Shaping an antibody Fv against the toxin RelG

The target is the bacterial toxin RelG: MAYKLRFAKSAIKDLTELDPPLVRAILRYLHQHVEMSDNPRVEGKALKGKLAEYWRYRIGDYRVLCVIQDNILTVLVIKAGHRKDIYR

The starting antibody Fv is: VH: EVKLVESGGGLVQPGGSLRLACATSGFTFRYPYPSWVRQPPGKALEWLGFILLLPALGTTEYSASVKGRFTISRDNSQSSLYLQMNTLRAEDSATYYCARAEGPKGRRSDYWGQGTLVTVSA VL: DIVMTQSPSSLAVSAGEKVTMNCKSSQSLDGYGIELRFLAWYQQKPGQSPKLLIYWAKKRASGVPDRFTGSGSGTDFALTISSVQAEDLAVYYCKQMFPPETFGGGTKLEIK

Predicted complex (target, then binder):
Amino acid sequence: MAYKLRFAKSAIKDLTELDPPLVRAILRYLHQHVEMSDNPRVEGKALKGKLAEYWRYRIGDYRVLCVIQDNILTVLVIKAGHRKDIYR
Amino acid sequence: EVKLVESGGGLVQPGGSLRLACATSGFTFRYPYPSWVRQPPGKALEWLGFILLLPALGTTEYSASVKGRFTISRDNSQSSLYLQMNTLRAEDSATYYCARAEGPKGRRSDYWGQGTLVTVSA
Amino acid sequence: DIVMTQSPSSLAVSAGEKVTMNCKSSQSLDGYGIELRFLAWYQQKPGQSPKLLIYWAKKRASGVPDRFTGSGSGTDFALTISSVQAEDLAVYYCKQMFPPETFGGGTKLEIK
Repeated sequence: MAYKLRFAKSAIKDLTELDPPLVRAILRYLHQHVEMSDNPRVEGKALKGKLAEYWRYRIGDYRVLCVIQDNILTVLVIKAGHRKDIYR
Repeated sequence: EVKLVESGGGLVQPGGSLRLACATSGFTFRYPYPSWVRQPPGKALEWLGFILLLPALGTTEYSASVKGRFTISRDNSQSSLYLQMNTLRAEDSATYYCARAEGPKGRRSDYWGQGTLVTVSA
Repeated sequence: DIVMTQSPSSLAVSAGEKVTMNCKSSQSLDGYGIELRFLAWYQQKPGQSPKLLIYWAKKRASGVPDRFTGSGSGTDFALTISSVQAEDLAVYYCKQMFPPETFGGGTKLEIK
């Protein structure tokens, strides 16, 4: 069963601060690995510590933080940014 | 301090080859790679392509008009980009620009070189 | 390829007048359904290289005066100059940002 890709307002704000070609590449990656796949966890990594509820994808030097909601088949993107900035 | 300078334009015969260079300095963003854009005299701008250095996402994108004939590359040891143009045609005659974005979050702009003229004629 | 159609092809106005020019795309530019609008506007003054005015359909690039406003979504976009100045004499291009990227044919703005 395919998961739905969704974006929180915070993620949309993050994306608008990146260059459009990079945003297109990030969105294509996410679409490929979430909506075009039966398993959103083939790529990426579970985070630990106080971020343990999050799944992270890596696109070059950029990171995308998501919550994978298996009960409603949804991957919710909450942050996107450069690896130096994403974890604050 | 941000600069782009195109070079390598000139007169070339149909079917010939030409290599353009775009020397860049002062840029700090790691992902916004320059685009190549051309403009025939008196005509609209035409995007040609760009190169992305993202191993998971692919490498280059080209317009249909130049795909297979033009190749974008970069010099890893220098802040230079290249446009290799093969099998040139009369309709490839234009001013060639490189352009690249720069600026802090929320205050973005782009920078363009002054262009280099390519003339393809017998 | 996504076709970009600009209208009008040219217009002339007096300084101080409001101008609106249009850009239509053959496909939605709303970016994978999340309402990110992959549309930019460029200004090219006579004898000069192009300059970015607007990206994401409505965000002004650094140094662009407030009189330039981008609007629209989906397939229909507009650039508005609220009070045209003499230095705004230029050709204005829209460009969609889905590779292969494409420019519109341009709108030439002249000042009477």

The site is a largely helical patch of RelG where Leu15, Pro20, Pro21, Val23 and Leu27 lie among the charged Glu17, Asp19, Arg24 and Arg28. Antibody residues are marked heavy or light, all others are RelG's, and numbering is sequential along each chain. Every structure and outcome here is a computed prediction, not an experimental measurement. Each variant is built on and compared with the working design, initially the starting Fv.

Is heavy Tyr31His + heavy Pro32Ile + light Leu36Phe predicted to be beneficial, detrimental or neutral? Detrimental. Originally, heavy Pro32 rests against Asp19 and light Leu36 against Leu15, while heavy Tyr31 has no consistent partner. The variant cannot be placed reliably on RelG, so contacts do not explain the decline.

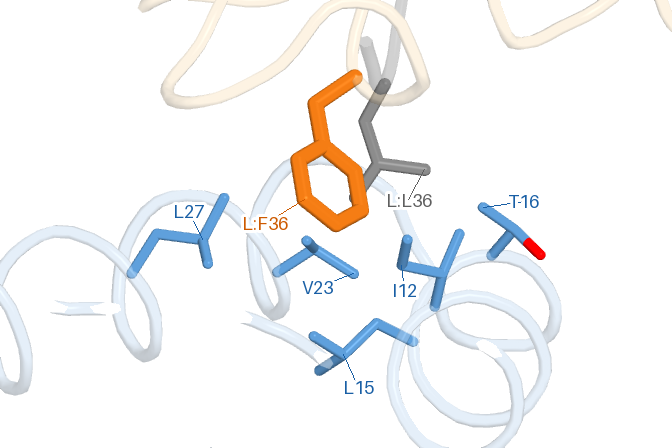
Light Leu36Phe near RelG Ile12, Leu15 and Val23, with the old side chain gray, the new one orange and target residues blue. In every panel, a dashed line is a polar contact in that particular model; only those that persist from model to model count as bonds in the text.

How would light Gly31Asp + light Met97Tyr change modelled engagement with the target? It weakens engagement. Light Gly31 grazes Leu27, and light Met97 lies against Pro20. A charge beside leucine or a rigid ring against proline may fit poorly, though the variant's position is uncertain.

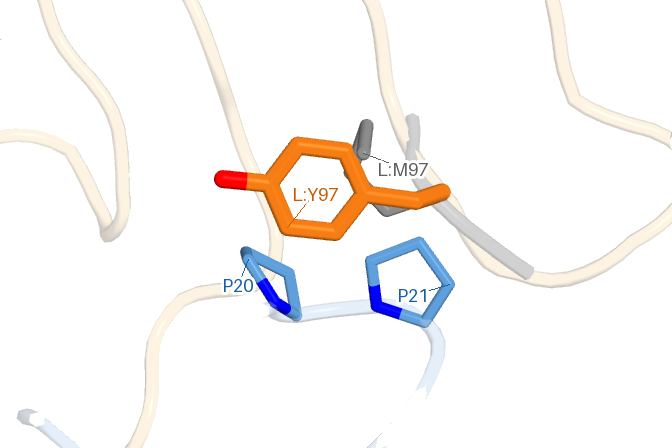
Light Met97Tyr beside RelG Pro20 and Pro21.

Does heavy Phe50Tyr + heavy Lys105Arg + light Phe38Asn push predicted affinity up or down? Far down. Light Phe38 covers Pro20, Val23, Arg24 and Leu27, heavy Phe50 meets Pro21, and heavy Lys105 only brushes Glu17. No dependable pose emerges. Trading the broad nonpolar ring for a small polar asparagine is a plausible cause, but it is not tested alone.

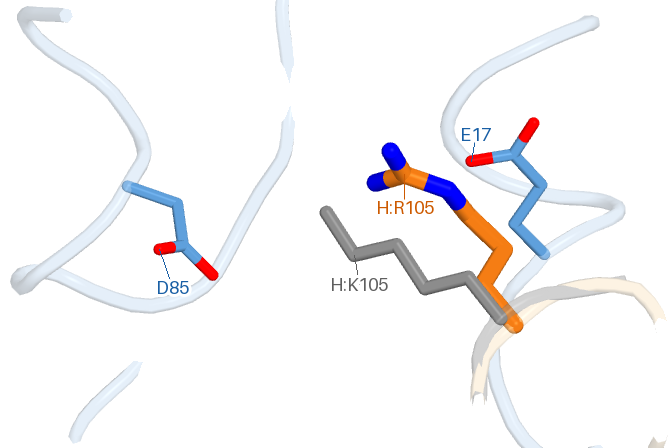
Heavy Lys105Arg near RelG Glu17 and Asp85, with the variant overlaid on the earlier pose.

Which label fits the prediction for heavy Tyr31Phe + heavy Arg108His + light Ile34Val: beneficial, detrimental or neutral? Detrimental. Heavy Arg108 forms a salt bridge with Asp19, and light Ile34 sits against Phe7 and Leu27. The new contacts are unresolved, but a mostly uncharged histidine would probably lose the bridge, and valine has less reach than isoleucine.

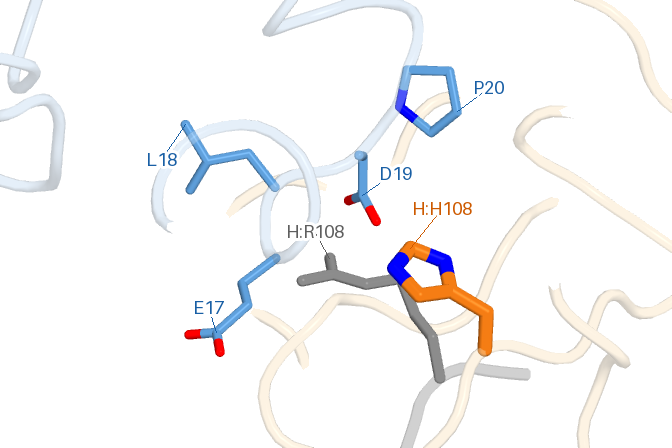
Heavy Arg108His beside RelG Glu17, Leu18, Asp19 and Pro20.

What would heavy Lys105His + light Ile34Phe + light Met97Trp do to computed engagement? Weaken it. Larger rings replace the side chains that meet Phe7, Leu27 and Pro20, while heavy Lys105 has little contact to lose. Crowding is a reasonable guess, with no trustworthy pose to confirm it.

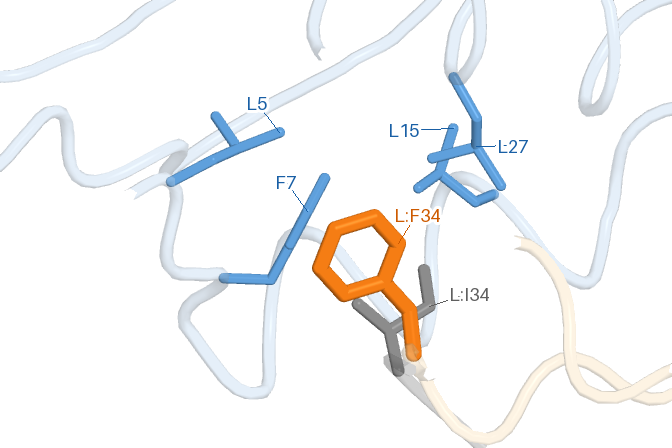
Light Ile34Phe among RelG Leu5, Phe7, Leu15 and Leu27.

Is affinity expected to go up or down with heavy Pro32Tyr + heavy Lys105Gly? Down. Heavy Pro32 touches Asp19, and heavy Lys105 skims Glu17, but their replacements cannot be located with confidence. Removing a proline and adding a glycine both free the backbone, which may loosen these binding loops.

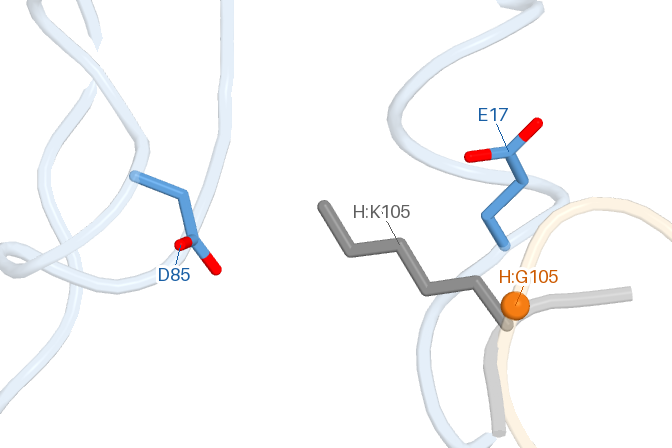
Heavy Lys105Gly near RelG Glu17 and Asp85.

Would you predict heavy Glu102Trp + light Pro99Thr + light Glu101Tyr to be beneficial, detrimental or neutral? Beneficial, and this variant replaces the start as the working design. Heavy Glu102 has no regular partner, whereas tryptophan lies on Asp19 and Pro20. Light Tyr101 turns a glancing touch on Pro21 into packing, and light Thr99 exchanges packing on Arg24 for a hydrogen bond through its own backbone. Heavy Arg108 gives up its Asp19 bridge and bonds to the backbone of Thr16. Aromatic faces suit proline rings, and removing acids near Asp19 may also help, though the credit belongs to the set.

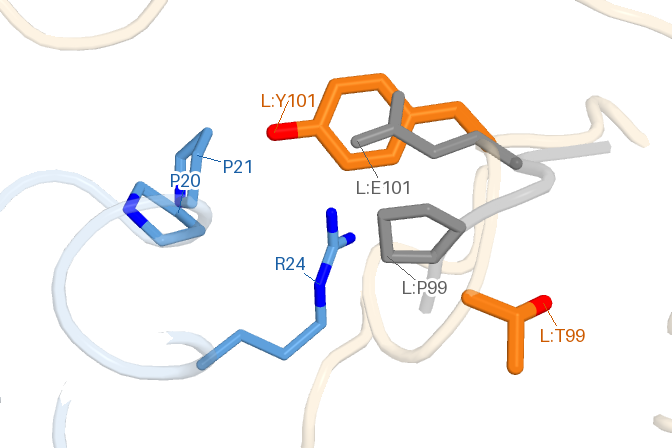
Light Glu101Tyr + light Pro99Thr beside RelG Pro20, Pro21 and Arg24.

How does modelled engagement respond to light Leu36Asp + light Lys59Arg? It weakens sharply. In the working design, light Leu36 contacts Leu15 and Thr16, and light Lys59 also leans on Thr16. The variant finds no convincing placement. Pressing a charged aspartate against nonpolar Leu15 seems costlier than exchanging one basic residue for another, but the effects are not separated.

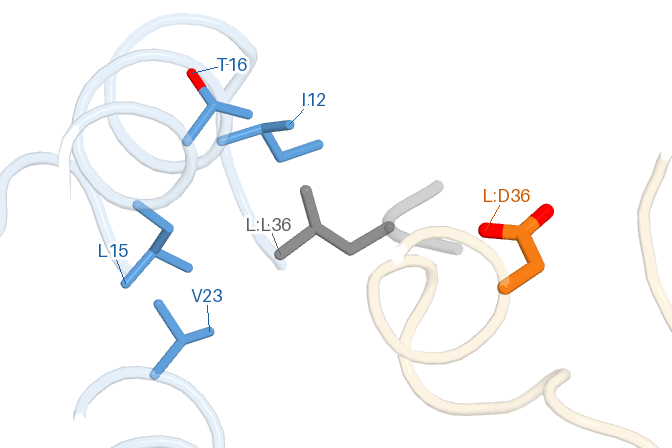
Light Leu36Asp near RelG Ile12, Leu15, Thr16 and Val23, with the variant overlaid on the earlier pose.

Which way does light Tyr55Arg + light Pro100Leu move predicted affinity? Neither direction, it seems, so the working design stays. Light Tyr55, a framework residue, has no lasting contact, while arginine reaches the backbone of Thr16 and pairs with Glu17. However, light Leu100 loses a faint touch on Arg24, heavy Glu61 its Arg24 bridge, heavy Leu57 its Ile59 contact and heavy Arg108 its Thr16 bond. Gains and losses appear to cancel.

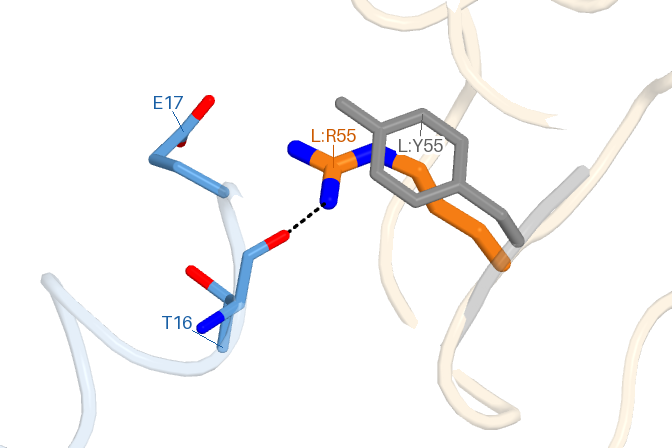
Light Tyr55Arg beside RelG Thr16 and Glu17.

Is the computed effect of heavy Phe50Tyr + light Phe38Met + light Trp56Thr beneficial, detrimental or neutral? Strongly detrimental. Light Trp56 bonds to the backbone of Thr16 and covers Pro20 and Val23, light Phe38 spans Val23, Arg24 and Leu27, and heavy Phe50 meets Pro21. The new arrangement is uncertain. Losing both light-chain rings probably strips away central packing, though heavy Phe50Tyr, also present in an earlier large drop, may contribute.

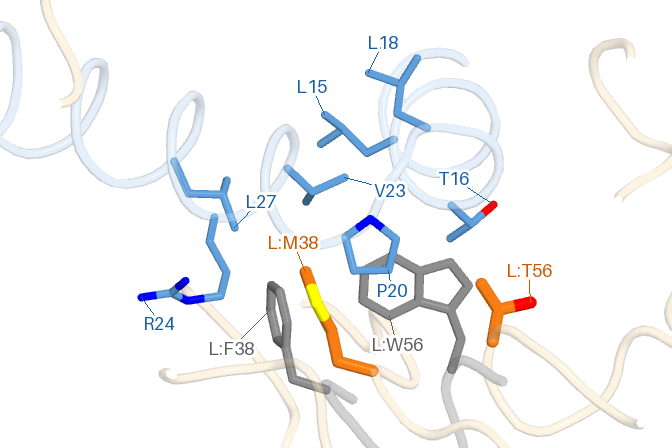
Light Phe38Met + light Trp56Thr near RelG Thr16, Pro20, Val23, Arg24 and Leu27.

How would heavy Tyr31Lys + heavy Trp102Phe + light Phe38Gln alter predicted engagement? It weakens it greatly. Heavy Tyr31 has no firm contact to lose, but the ring over Asp19 and Pro20 shrinks, and the one over Val23, Arg24 and Leu27 becomes a polar amide. Although no reliable pose results, large losses with asparagine, methionine and glutamine alike suggest that light position 38 needs its ring.

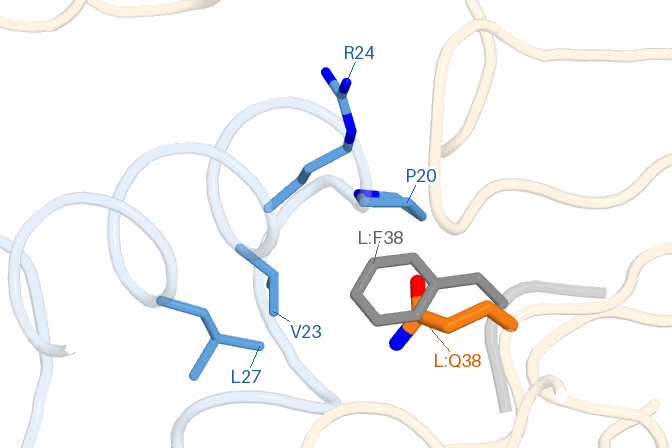
Light Phe38Gln beside RelG Pro20, Val23, Arg24 and Leu27.

Does heavy Leu57Phe + heavy Arg108Ser send computed affinity up or down? Down. Heavy Leu57 nestles against Ala25 and Ile59, while heavy Arg108 pairs with Glu17 and bonds to the backbone of Thr16. Neither replacement keeps a stable contact. Serine lacks arginine's reach and charge, and phenylalanine may be the wrong shape for leucine's place.

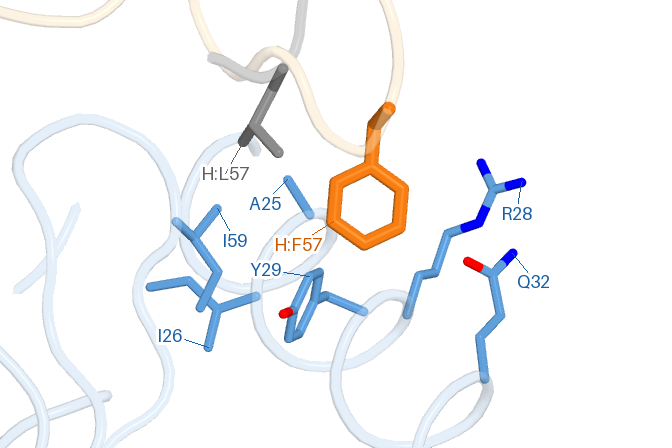
Heavy Leu57Phe near RelG Ala25, Arg28 and Ile59, with the old binder overlaid on the new pose.

Beneficial, detrimental or neutral: what is predicted for heavy Pro104Arg + light Phe98Leu? Beneficial, and both mutations join the working design. Heavy position 104 has no persistent contact before or after, and light position 98 still only grazes Arg24. The gain may be indirect: the backbone of heavy Gly106 now bonds to Glu17, and heavy Arg108 recovers its Asp19 bridge while releasing Thr16. Removing the proline perhaps lets this loop, CDR-H3, settle against the acids.

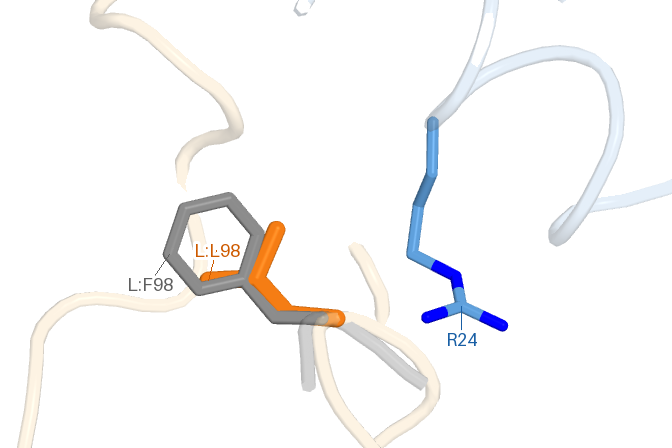
Light Phe98Leu beside RelG Arg24.

What happens to modelled engagement with heavy Leu54Ile + light Lys59Arg + light Tyr101Arg? It weakens. Heavy position 54 moves from Pro21 to Ile59, heavy Leu52 also leaves Pro21, and light Arg59 keeps only a trace of lysine's contact with Thr16. Light Arg101 packs more closely on Pro21, and light Thr99 on Arg24, but the new positive charge sits near Arg24. Repulsion and lost packing may outweigh those gains.

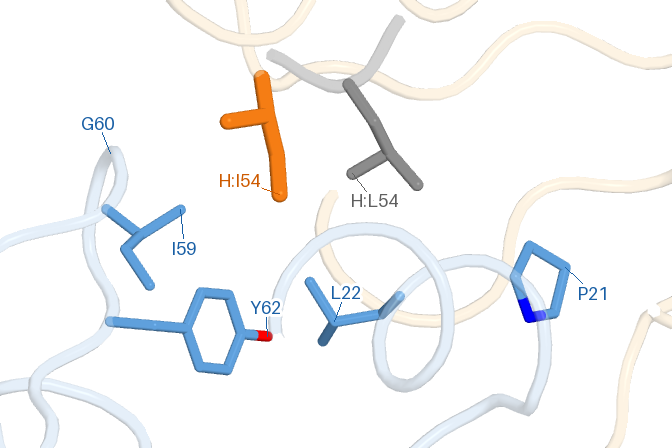
Heavy Leu54Ile near RelG Pro21, Leu22 and Ile59.

Would heavy Pro34Met + heavy Ala101Gly + light Asp30Leu push predicted affinity up or down? Up, and the variant becomes the working design. None of the original residues holds RelG, and afterward only heavy Gly101 brushes Asp19. The pose shifts, however: heavy Trp102 adds packing on Leu18 and a bond from its backbone to Asp19, which heavy Pro32 leaves. Heavy Tyr33 takes over Pro21 from heavy Phe50 and heavy Leu52. The mutations seem to act by repositioning their neighbors.

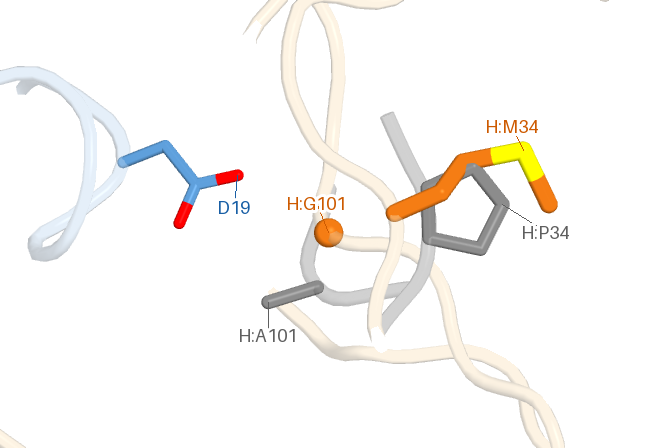
Heavy Ala101Gly + heavy Pro34Met near RelG Asp19, with the old binder overlaid on the new pose.

Should heavy Pro32Tyr + heavy Leu52Ile be expected to be beneficial, detrimental or neutral? Detrimental, so it is not kept. Heavy position 32 remains without a steady partner. Heavy Ile52 meets Pro21 where leucine only skims Ala25, heavy Phe50 returns to Pro21, and light Phe38 gains Val23. Yet heavy Trp102 loses Leu18 and heavy Arg104 loses Lys84, suggesting that these CDR-H3 contacts matter more than those gained.

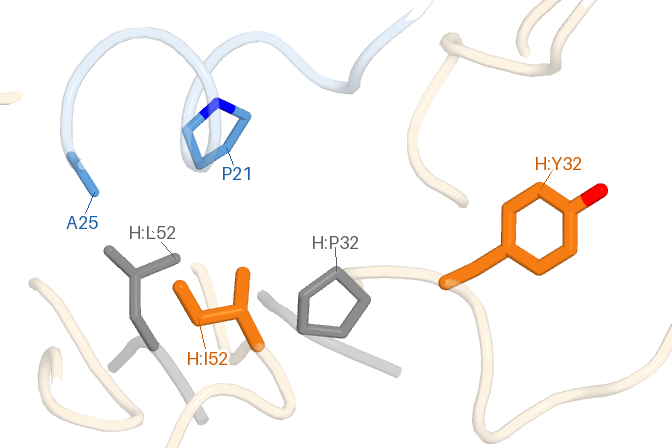
Heavy Leu52Ile + heavy Pro32Tyr near RelG Pro21 and Ala25.

The best design overall carries heavy Pro34Met + Ala101Gly + Glu102Trp + Pro104Arg and light Asp30Leu + Phe98Leu + Pro99Thr + Glu101Tyr. It is predicted to be far better than the start, with moderate confidence in its interface.

Its sequence is: VH: EVKLVESGGGLVQPGGSLRLACATSGFTFRYPYMSWVRQPPGKALEWLGFILLLPALGTTEYSASVKGRFTISRDNSQSSLYLQMNTLRAEDSATYYCARGWGRKGRRSDYWGQGTLVTVSA VL: DIVMTQSPSSLAVSAGEKVTMNCKSSQSLLGYGIELRFLAWYQQKPGQSPKLLIYWAKKRASGVPDRFTGSGSGTDFALTISSVQAEDLAVYYCKQMLTPYTFGGGTKLEIK

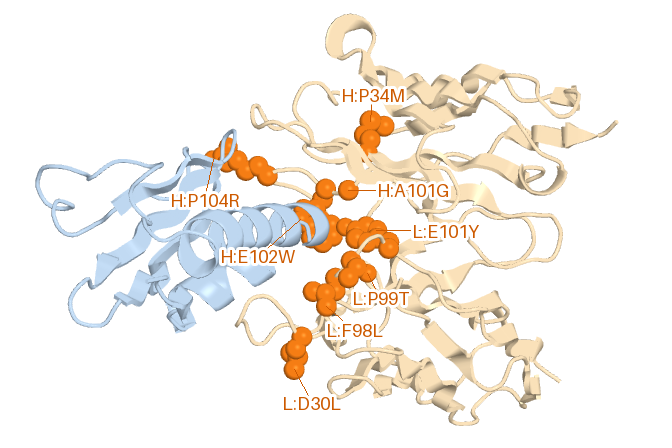
The final complex, with RelG pale blue, the Fv pale orange and side chains that differ from the start as orange spheres.

The predictions favor aromatic side chains over RelG's prolines and the adjoining helical surface: heavy Trp102 on Leu18, Asp19 and Pro20, heavy Tyr33 on Pro21, light Trp56 on Thr16, Pro20 and Val23, light Phe38 on Arg24 and Leu27, and light Tyr32 on Leu27, Arg28 and His31. Medium-sized nonpolar residues fill in around them, with light Ile34 at Phe7, Ile12 and Leu27, light Met97 at Pro20, and heavy Leu54 at Ile59.

Around this patch they favor complementary charges: heavy Arg108 with Glu17, heavy Arg104 with Asp85, heavy Arg30 with Asp61, and heavy Glu61 with Arg24 and Arg28. Loop positions with little contact of their own also appear able to improve the fit. Because mutations always come in groups, lessons about single positions remain inferences, but the predictions argue against removing the rings at light 38 and 56, putting bulky aromatics at light 34 or 97, replacing heavy Arg108 with a shorter neutral residue, and placing an acid beside Leu15 or a positive charge beside Arg24.